# Mutating a nanobody against PqqD

The target is pyrroloquinoline quinone biosynthesis protein PqqD from unclassified Theionarchaea, or possibly one domain of it.

Target sequence: MKAKLRKGVRIRPEAFGGVVQIKDGGAFQVDPIGFDIISQIKEGIEIDHIIKNMKEKYEDSPKVEEDIHKFTQKLVEEGVIEIEKE

Starting nanobody, numbered sequentially along the chain: QVQLVESGGGLVQAGGSLRLSCAVSGRTFDVNIIGWFRQAPGKEREFVAGIRWSDGSTYVADSAKGRFTISRDNAKNSVYLQMDSLKPEDTALYYCAALTSPFILDFDKIDGYDYWGQGTQVTVSS

Predicted structure:
Amino acid sequence: MKAKLRKGVRIRPEAFGGVVQIKDGGAFQVDPIGFDIISQIKEGIEIDHIIKNMKEKYEDSPKVEEDIHKFTQKLVEEGVIEIEKE
Amino acid sequence: QVQLVESGGGLVQAGGSLRLSCAVSGRTFDVNIIGWFRQAPGKEREFVAGIRWSDGSTYVADSAKGRFTISRDNAKNSVYLQMDSLKPEDTALYYCAALTSPFILDFDKIDGYDYWGQGTQVTVSS
Repeated sequence: MKAKLRKGVRIRPEAFGGVVQIKDGGAFQVDPIGFDIISQIKEGIEIDHIIKNMKEKYEDSPKVEEDIHKFTQKLVEEGVIEIEKE
Repeated sequence: QVQLVESGGGLVQAGGSLRLSCAVSGRTFDVNIIGWFRQAPGKEREFVAGIRWSDGSTYVADSAKGRFTISRDNAKNSVYLQMDSLKPEDTALYYCAALTSPFILDFDKIDGYDYWGQGTQVTVSS
């Protein structure tokens, strides 16, 4: 499953993690882990590979996968990313 | 799958104090932020204060700064709102809420909160 940033979305690194700006005015803050995930999406890395990368980088647990799926679902709901179907 | 139960509301004179409690249960591992909101009659629900579950960092709305303090007791899975120097305009139904989306840092965005308590009434008389 592959995602991409929606048109007009901007991301900016910050000391606390990062800021995500949406084309139609909204913005929100994420921690360093959230910013890492969004940056990988921007680079075109598939979500399954992102999960693998994050398990290797932080901890190999079902919680990591669960959190990434919940986060990406939230990003879709907020208009940050869109899911590309095959 | 997160349950929130508020307590500690009541009637208090202006200048007085109250301490609200929020007992958090269920899938507490899913909790990112606990927030307090309030709704006065005829008004929209507004953010008061929030605390990040993992590190205890806090954010307090401008209307409450210097008067309200948010804290937590991890051993009891509880969050507290200490309200001092209360004013009649603080009269409202106070809600505890949980933001469970991981990695989000926006304390004051009501649409981010997905579990809510029933509310506890605070009434401040003049």

Every structure and every effect on binding described here is a computational prediction, with nothing measured in the laboratory.

## Round 1: R to A at position 52, T to I at 100, S to N at 101, P to V at 102

With these four mutations, computed binding goes down sharply. In the parent sequence, R52 in CDR2 forms a salt bridge with target D31. In CDR3, T100 hydrogen-bonds to target K70, S101 grazes target K70 and K74, and P102 rests against target D67 and K70. The mutant cannot be placed reliably on the target, so no single cause can be identified. The parent stays.

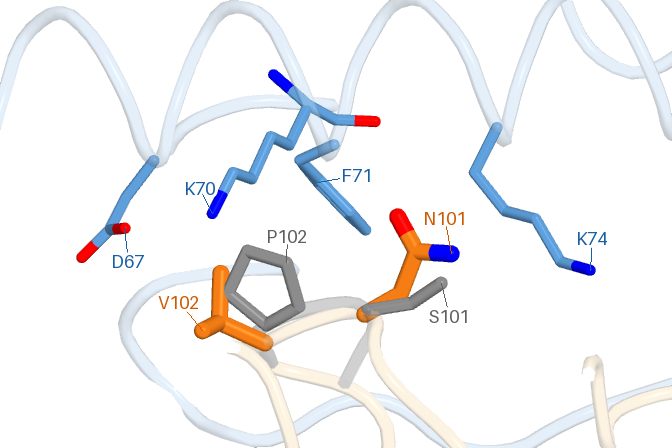
P to V at position 102 and S to N at 101 near target D67, K70, F71 and K74, with old side chains gray, new ones orange and target residues blue. Here and below, any dashes link polar atoms that lie close in one sampled model; the text follows the consensus of the predictions, so the two can differ.

## Round 2: T to E at position 100

Glutamate at position 100 is predicted to be strongly deleterious and is dropped. The binder's threonine hydrogen-bonds to target K70, whereas glutamate finds no lasting partner. An acid near a lysine looks attractive, but opposite charges pair only when the geometry allows.

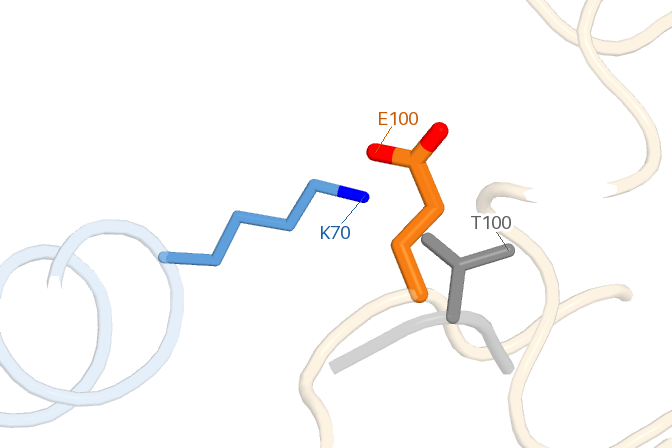
T to E at position 100, beside target K70.

## Round 3: I to T at position 104

Threonine here sends computed binding far down, leaving the parent unchanged. Binder I104 in CDR3 lies against two aromatic rings, target F28 and F71, and the mutant has no dependable pose. Threonine keeps isoleucine's branching but is smaller and polar, which probably suits this oily surface poorly.

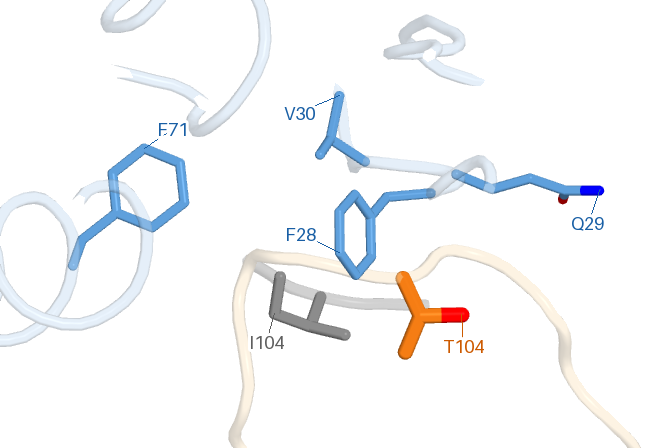
I to T at position 104, with target F28, Q29, V30 and F71.

## Round 4: I to S at position 104

Serine at the same position is also predicted to be highly deleterious and is discarded. Again no reliable complex emerges. Both small polar replacements suggest that target F28 and F71 need a substantial hydrophobic partner.

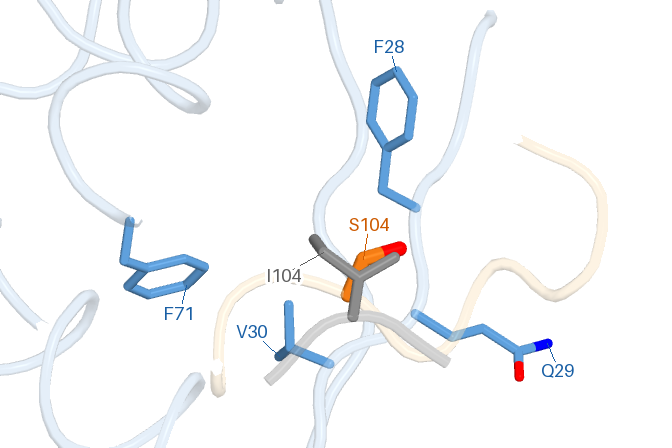
I to S at position 104, with target F28, Q29, V30 and F71.

## Round 5: D to T at position 106

Computed binding goes up with this CDR3 mutation, which enters the parent sequence. The aspartate touches target F28 and Q29 and hydrogen-bonds to the Q29 backbone. Threonine retains that bond and the F28 contact, and an uncharged side chain may sit more comfortably beside the ring.

Elsewhere, binder K109 trades its hydrogen bond to the target A27 backbone for contact with target F28 and a salt bridge with E78. Binder R52 loses its salt bridge, and binder D111 comes close to the similarly charged target E78.

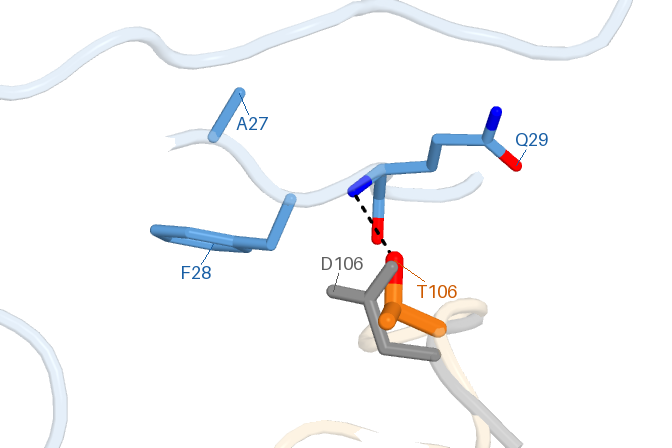
D to T at position 106, beside target A27, F28 and Q29.

## Round 6: F to Q at position 29, D to P at 111

This pair is predicted to be beneficial, and both mutations are carried forward. Binder F29 in CDR1 only brushes target K63, and glutamine makes no stable contact. In CDR3, proline removes the negative charge near target E78 and nestles against target F28, K74 and E78.

Binder I110 gains contacts with target G26 and F28, and the binder G112 backbone bonds to target K74, while binder K109 loses its new contacts. Less repulsion and better packing are plausible reasons for the gain, though neither mutation is tested alone.

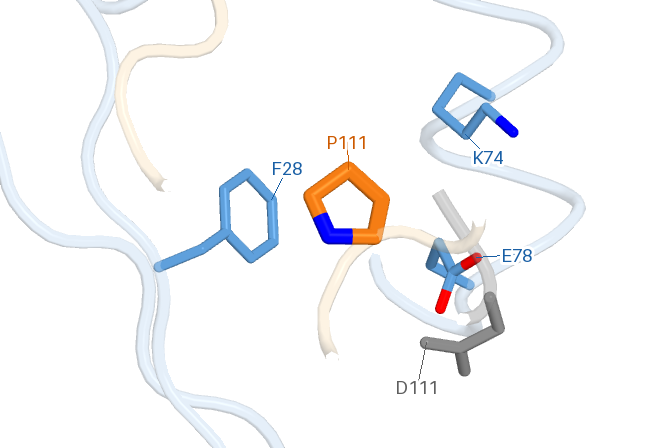
D to P at position 111 near target F28, K74 and E78, with the old binder overlaid on the new pose.

## Round 7: I to L at position 104, L to A at 105, T to Q at 106, I to S at 110

Together these CDR3 mutations bring computed binding down steeply, and none is kept. Leucine at 104 touches target F28 and K74 in place of F71. Alanine at 105 preserves a backbone hydrogen bond with target Q29 but no longer reaches target F16 or D31. Glutamine at 106 touches target Q29 without threonine's hydrogen bond or F28 contact.

Serine at 110 gives up the packing on target I22, G26 and F28, and binder P111 loses its contacts too. The loop probably sheds too much nonpolar contact overall.

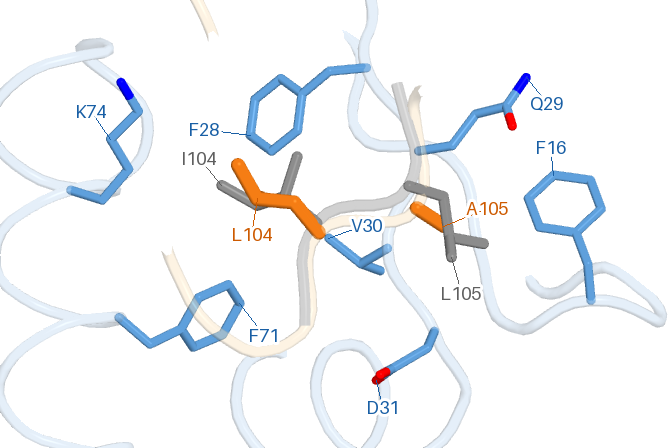
L to A at position 105 and I to L at 104, with target F16, F28, Q29, V30, D31, F71 and K74.

## Round 8: T to W at position 100, S to W at 101

The two tryptophans are predicted to be strongly deleterious, so the parent stands. Binder T100 by now scarcely reaches target K70, and S101 rests on target K74. W100 lies against K70, while W101 spreads over target F28, F71, K74, L75 and E78 and bonds to the F71 backbone.

However, binder I104 loses target F71, I110 loses target G26, and P111 loses target F28. The large rings appear to gain contacts by displacing neighbors that already fit.

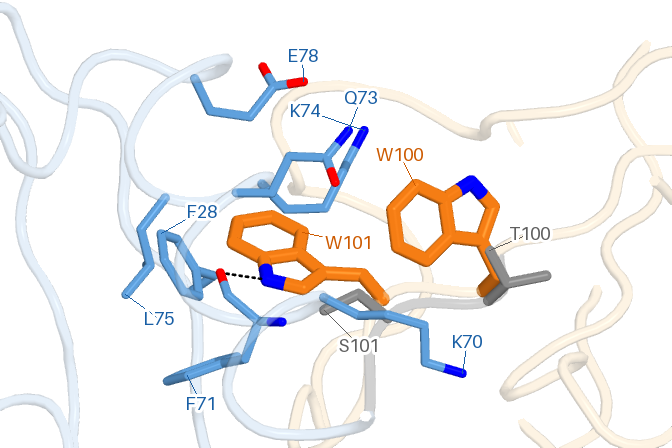
S to W at position 101 and T to W at 100, with target F28, K70, F71, K74, L75 and E78.

## Round 9: L to I at position 105, T to P at 106

Computed binding goes down a long way with this pair, which is set aside. Isoleucine reproduces leucine's contacts with target F16, Q29, V30 and D31. Proline loses threonine's F28 contact and hydrogen bond, and binder I110 comes away from target G26 and F28. Proline has no backbone NH and restricts the chain's shape, making it the likelier cause, although the mutations are not separated.

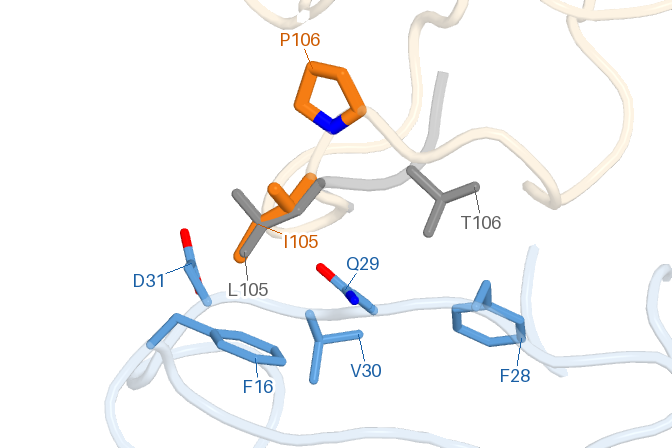
L to I at position 105 and T to P at 106, with target F16, F28, Q29, V30 and D31.

## Round 10: L to Y at position 105, P to R at 111

These mutations are predicted to be deleterious, and the parent is retained. Tyrosine keeps leucine's contacts except that with target D31. Arginine replaces proline's packing with a salt bridge to target E78 and a backbone hydrogen bond to target K74.

Binder T100 regains its bond to target K70, but binder D30 loses a salt bridge to that lysine, and binder T106 and I110 lose contacts with target F28 and G26, respectively. The new charge pair seemingly cannot offset the looser fit.

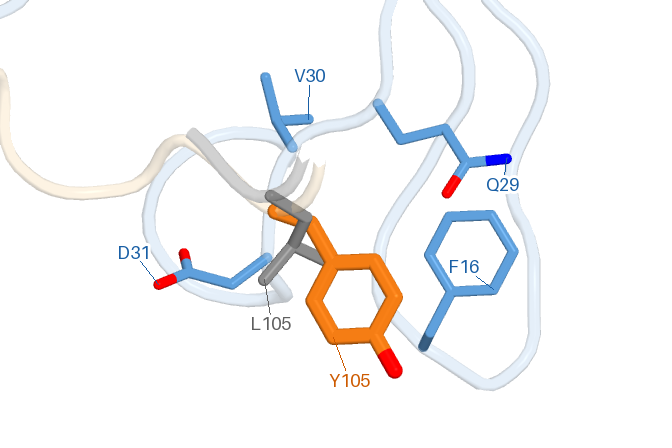
L to Y at position 105, with target F16, Q29, V30 and D31.

## Round 11: R to T at position 27, S to R at 101, F to I at 103, L to I at 105

This set drives computed binding far down and is not adopted. In the parent, R27 in CDR1 pairs with target E66, S101 touches target K74, and L105 lies along target Q29 to D31. Binder F103 contacts target D31, I33, G34, I37, D67 and F71 and forms a backbone hydrogen bond with D31.

The mutant yields no trustworthy pose. Losing that well-surrounded ring, removing a salt bridge or placing arginine beside a lysine could each contribute.

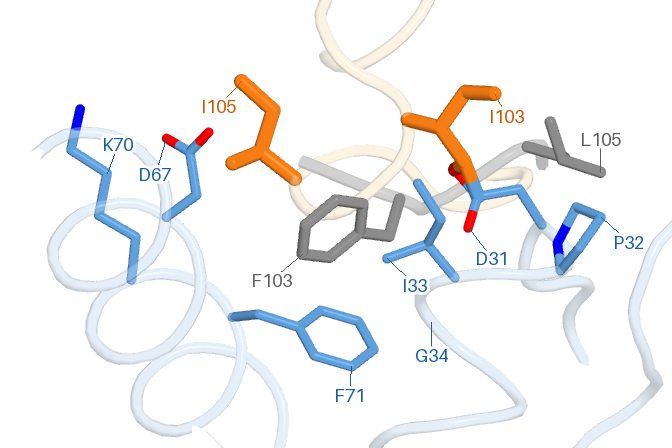
F to I at position 103 and L to I at 105, with target D31, I33, G34, D67, K70 and F71.

## Round 12: T to D at position 106

Restoring aspartate makes computed binding go down, so threonine stays. Aspartate keeps the hydrogen bond and the target F28 contact, and also touches target Q29. Yet binder I110 loses target G26, and binder P111 loses target F28 and K74. With round 5, this suggests that threonine helps partly by positioning the rest of CDR3.

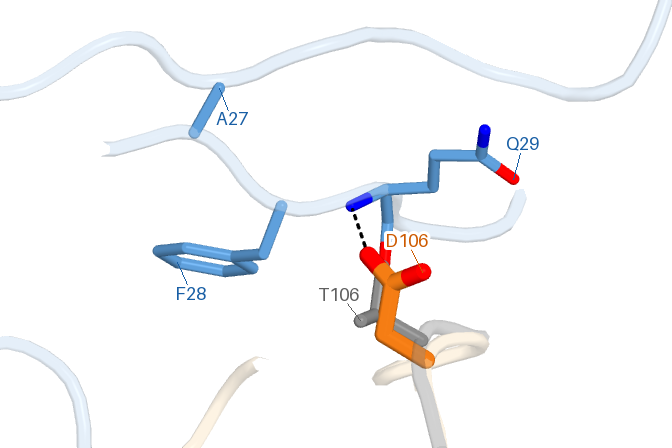
T to D at position 106, beside target A27, F28 and Q29.

## Round 13: S to D at position 101, L to Y at 105, P to V at 111, D to E at 114

The combination is predicted to be severely deleterious and goes no further. Binder D101 adds a salt bridge with target K74, and Y105 matches leucine's contacts. However, V111 loses proline's packing, and E114 loses aspartate's own bridge to K74.

The binder's R27 and D30 salt bridges also disappear, as does the P102 contact with target F71. These scattered losses apparently outweigh the gains, which include hydrogen bonds from binder T100 to target K70.

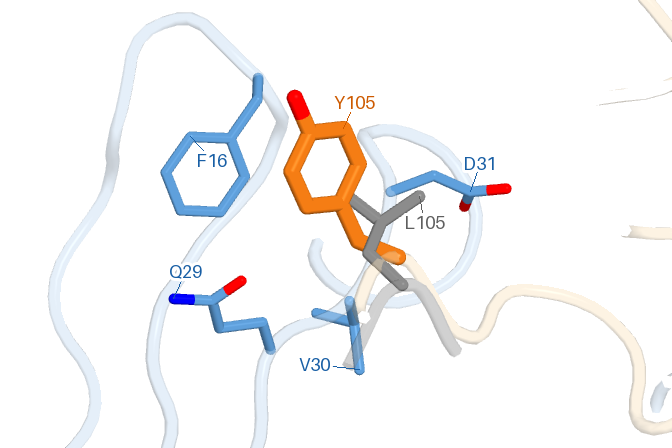
L to Y at position 105, alongside target F16, Q29, V30 and D31.

## Round 14: T to I at position 100, S to A at 101, F to Y at 103, I to R at 110

With these four mutations computed binding goes up, and all join the parent sequence. Three leave the contacts much as they were: binder I100 skims target K70, A101 rests on target K74, and Y103 occupies phenylalanine's site.

Arginine at 110 gives up isoleucine's contacts with target I22 and G26 but keeps F28. It adds salt bridges with target D24 and E78 and a hydrogen bond to the E78 backbone. Its long stem and charged tip suit an aromatic ring flanked by acids, which may explain the gain, though it is never tested alone.

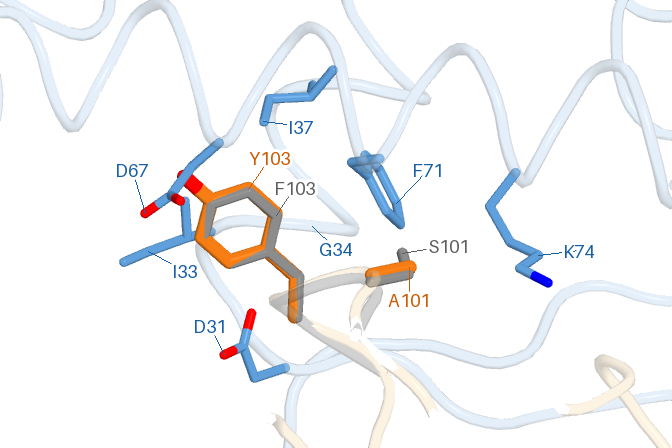
F to Y at position 103 and S to A at 101, with target D31, I33, G34, I37, D67, F71 and K74.

## Round 15: A to Y at position 101, T to M at 106

A large fall in computed binding follows these two mutations, so the parent remains. Tyrosine touches target K70 as well as K74. Methionine bonds to target Q29 through its backbone but loses F28, which binder F107 now contacts.

Binder R27 and R110 lose their bridges to target E66 and D24, respectively, and binder P102 leaves target F71. As in round 8, added bulk may be shifting the loop.

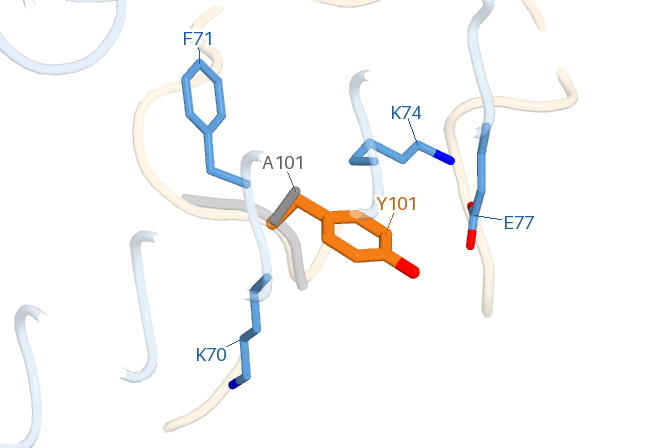
A to Y at position 101, with target K70, F71, K74 and E77.

## Round 16: A to N at position 101, Y to F at 103, T to D at 106, G to K at 112

These mutations are predicted to be strongly deleterious and are not retained. Each keeps its predecessor's contacts, including the backbone bonds from binder position 112 to target K74 and E78. Binder I104 gains target F28, but P102 loses target F71 and R110 loses target D24. Aspartate at 106 was unfavorable alone in round 12, but the contacts do not explain the size of this drop.

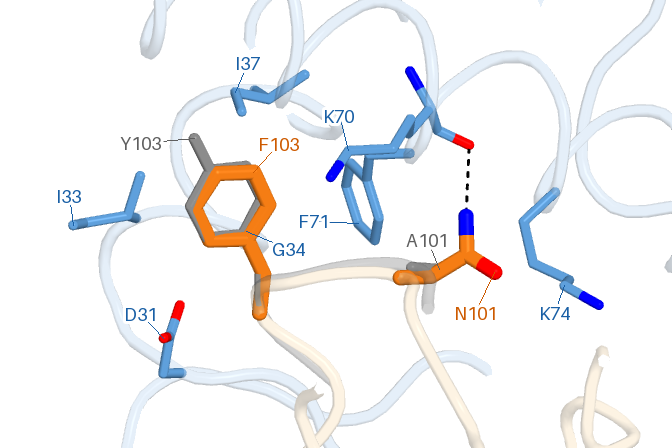
Y to F at position 103 and A to N at 101, with target D31, I33, G34, I37, K70, F71 and K74.

## What this target wants from a binder

The best design comes from round 14 and carries Q29, I100, A101, Y103, T106, R110 and P111 as its mutations. Its computed binding is far above that of the starting nanobody, and its interface is confidently predicted.

Final sequence: QVQLVESGGGLVQAGGSLRLSCAVSGRTQDVNIIGWFRQAPGKEREFVAGIRWSDGSTYVADSAKGRFTISRDNAKNSVYLQMDSLKPEDTALYYCAALIAPYILTFDKRPGYDYWGQGTQVTVSS

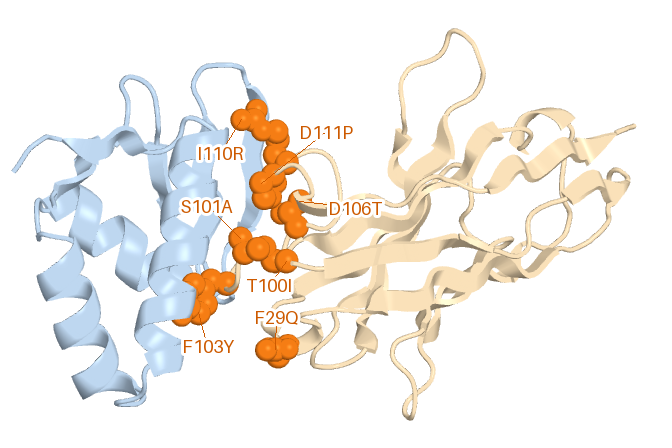
The final complex, with the target pale blue, the binder pale orange and the mutated side chains as orange spheres.

The predictions favor a CDR3 with an aromatic residue at 103 against target I33, G34, I37 and F71, isoleucine at 104 on target F71, and leucine at 105 near target F16 and V30. Backbone hydrogen bonds from 103 and 105 to target D31 and Q29 hold this stretch in place. Threonine is preferred over aspartate at 106, beside target F28.

Around this core, the favored design has a small residue at 101 and prolines at 102 and 111 against the target's helical surface. Its salt bridges join binder R110 to target D24 and E78, binder D114 to target K74, and binder R27 and D30 to target E66 and K70. Several of these preferences rest on grouped mutations and are less certain.

The predictions argue most directly against small polar residues at 104, glutamate at 100 and aspartate at 106. Bulky residues at 101 and proline at 106 also appear only in poorer designs. A new contact tends not to pay when it displaces the packing around target F28 and F71.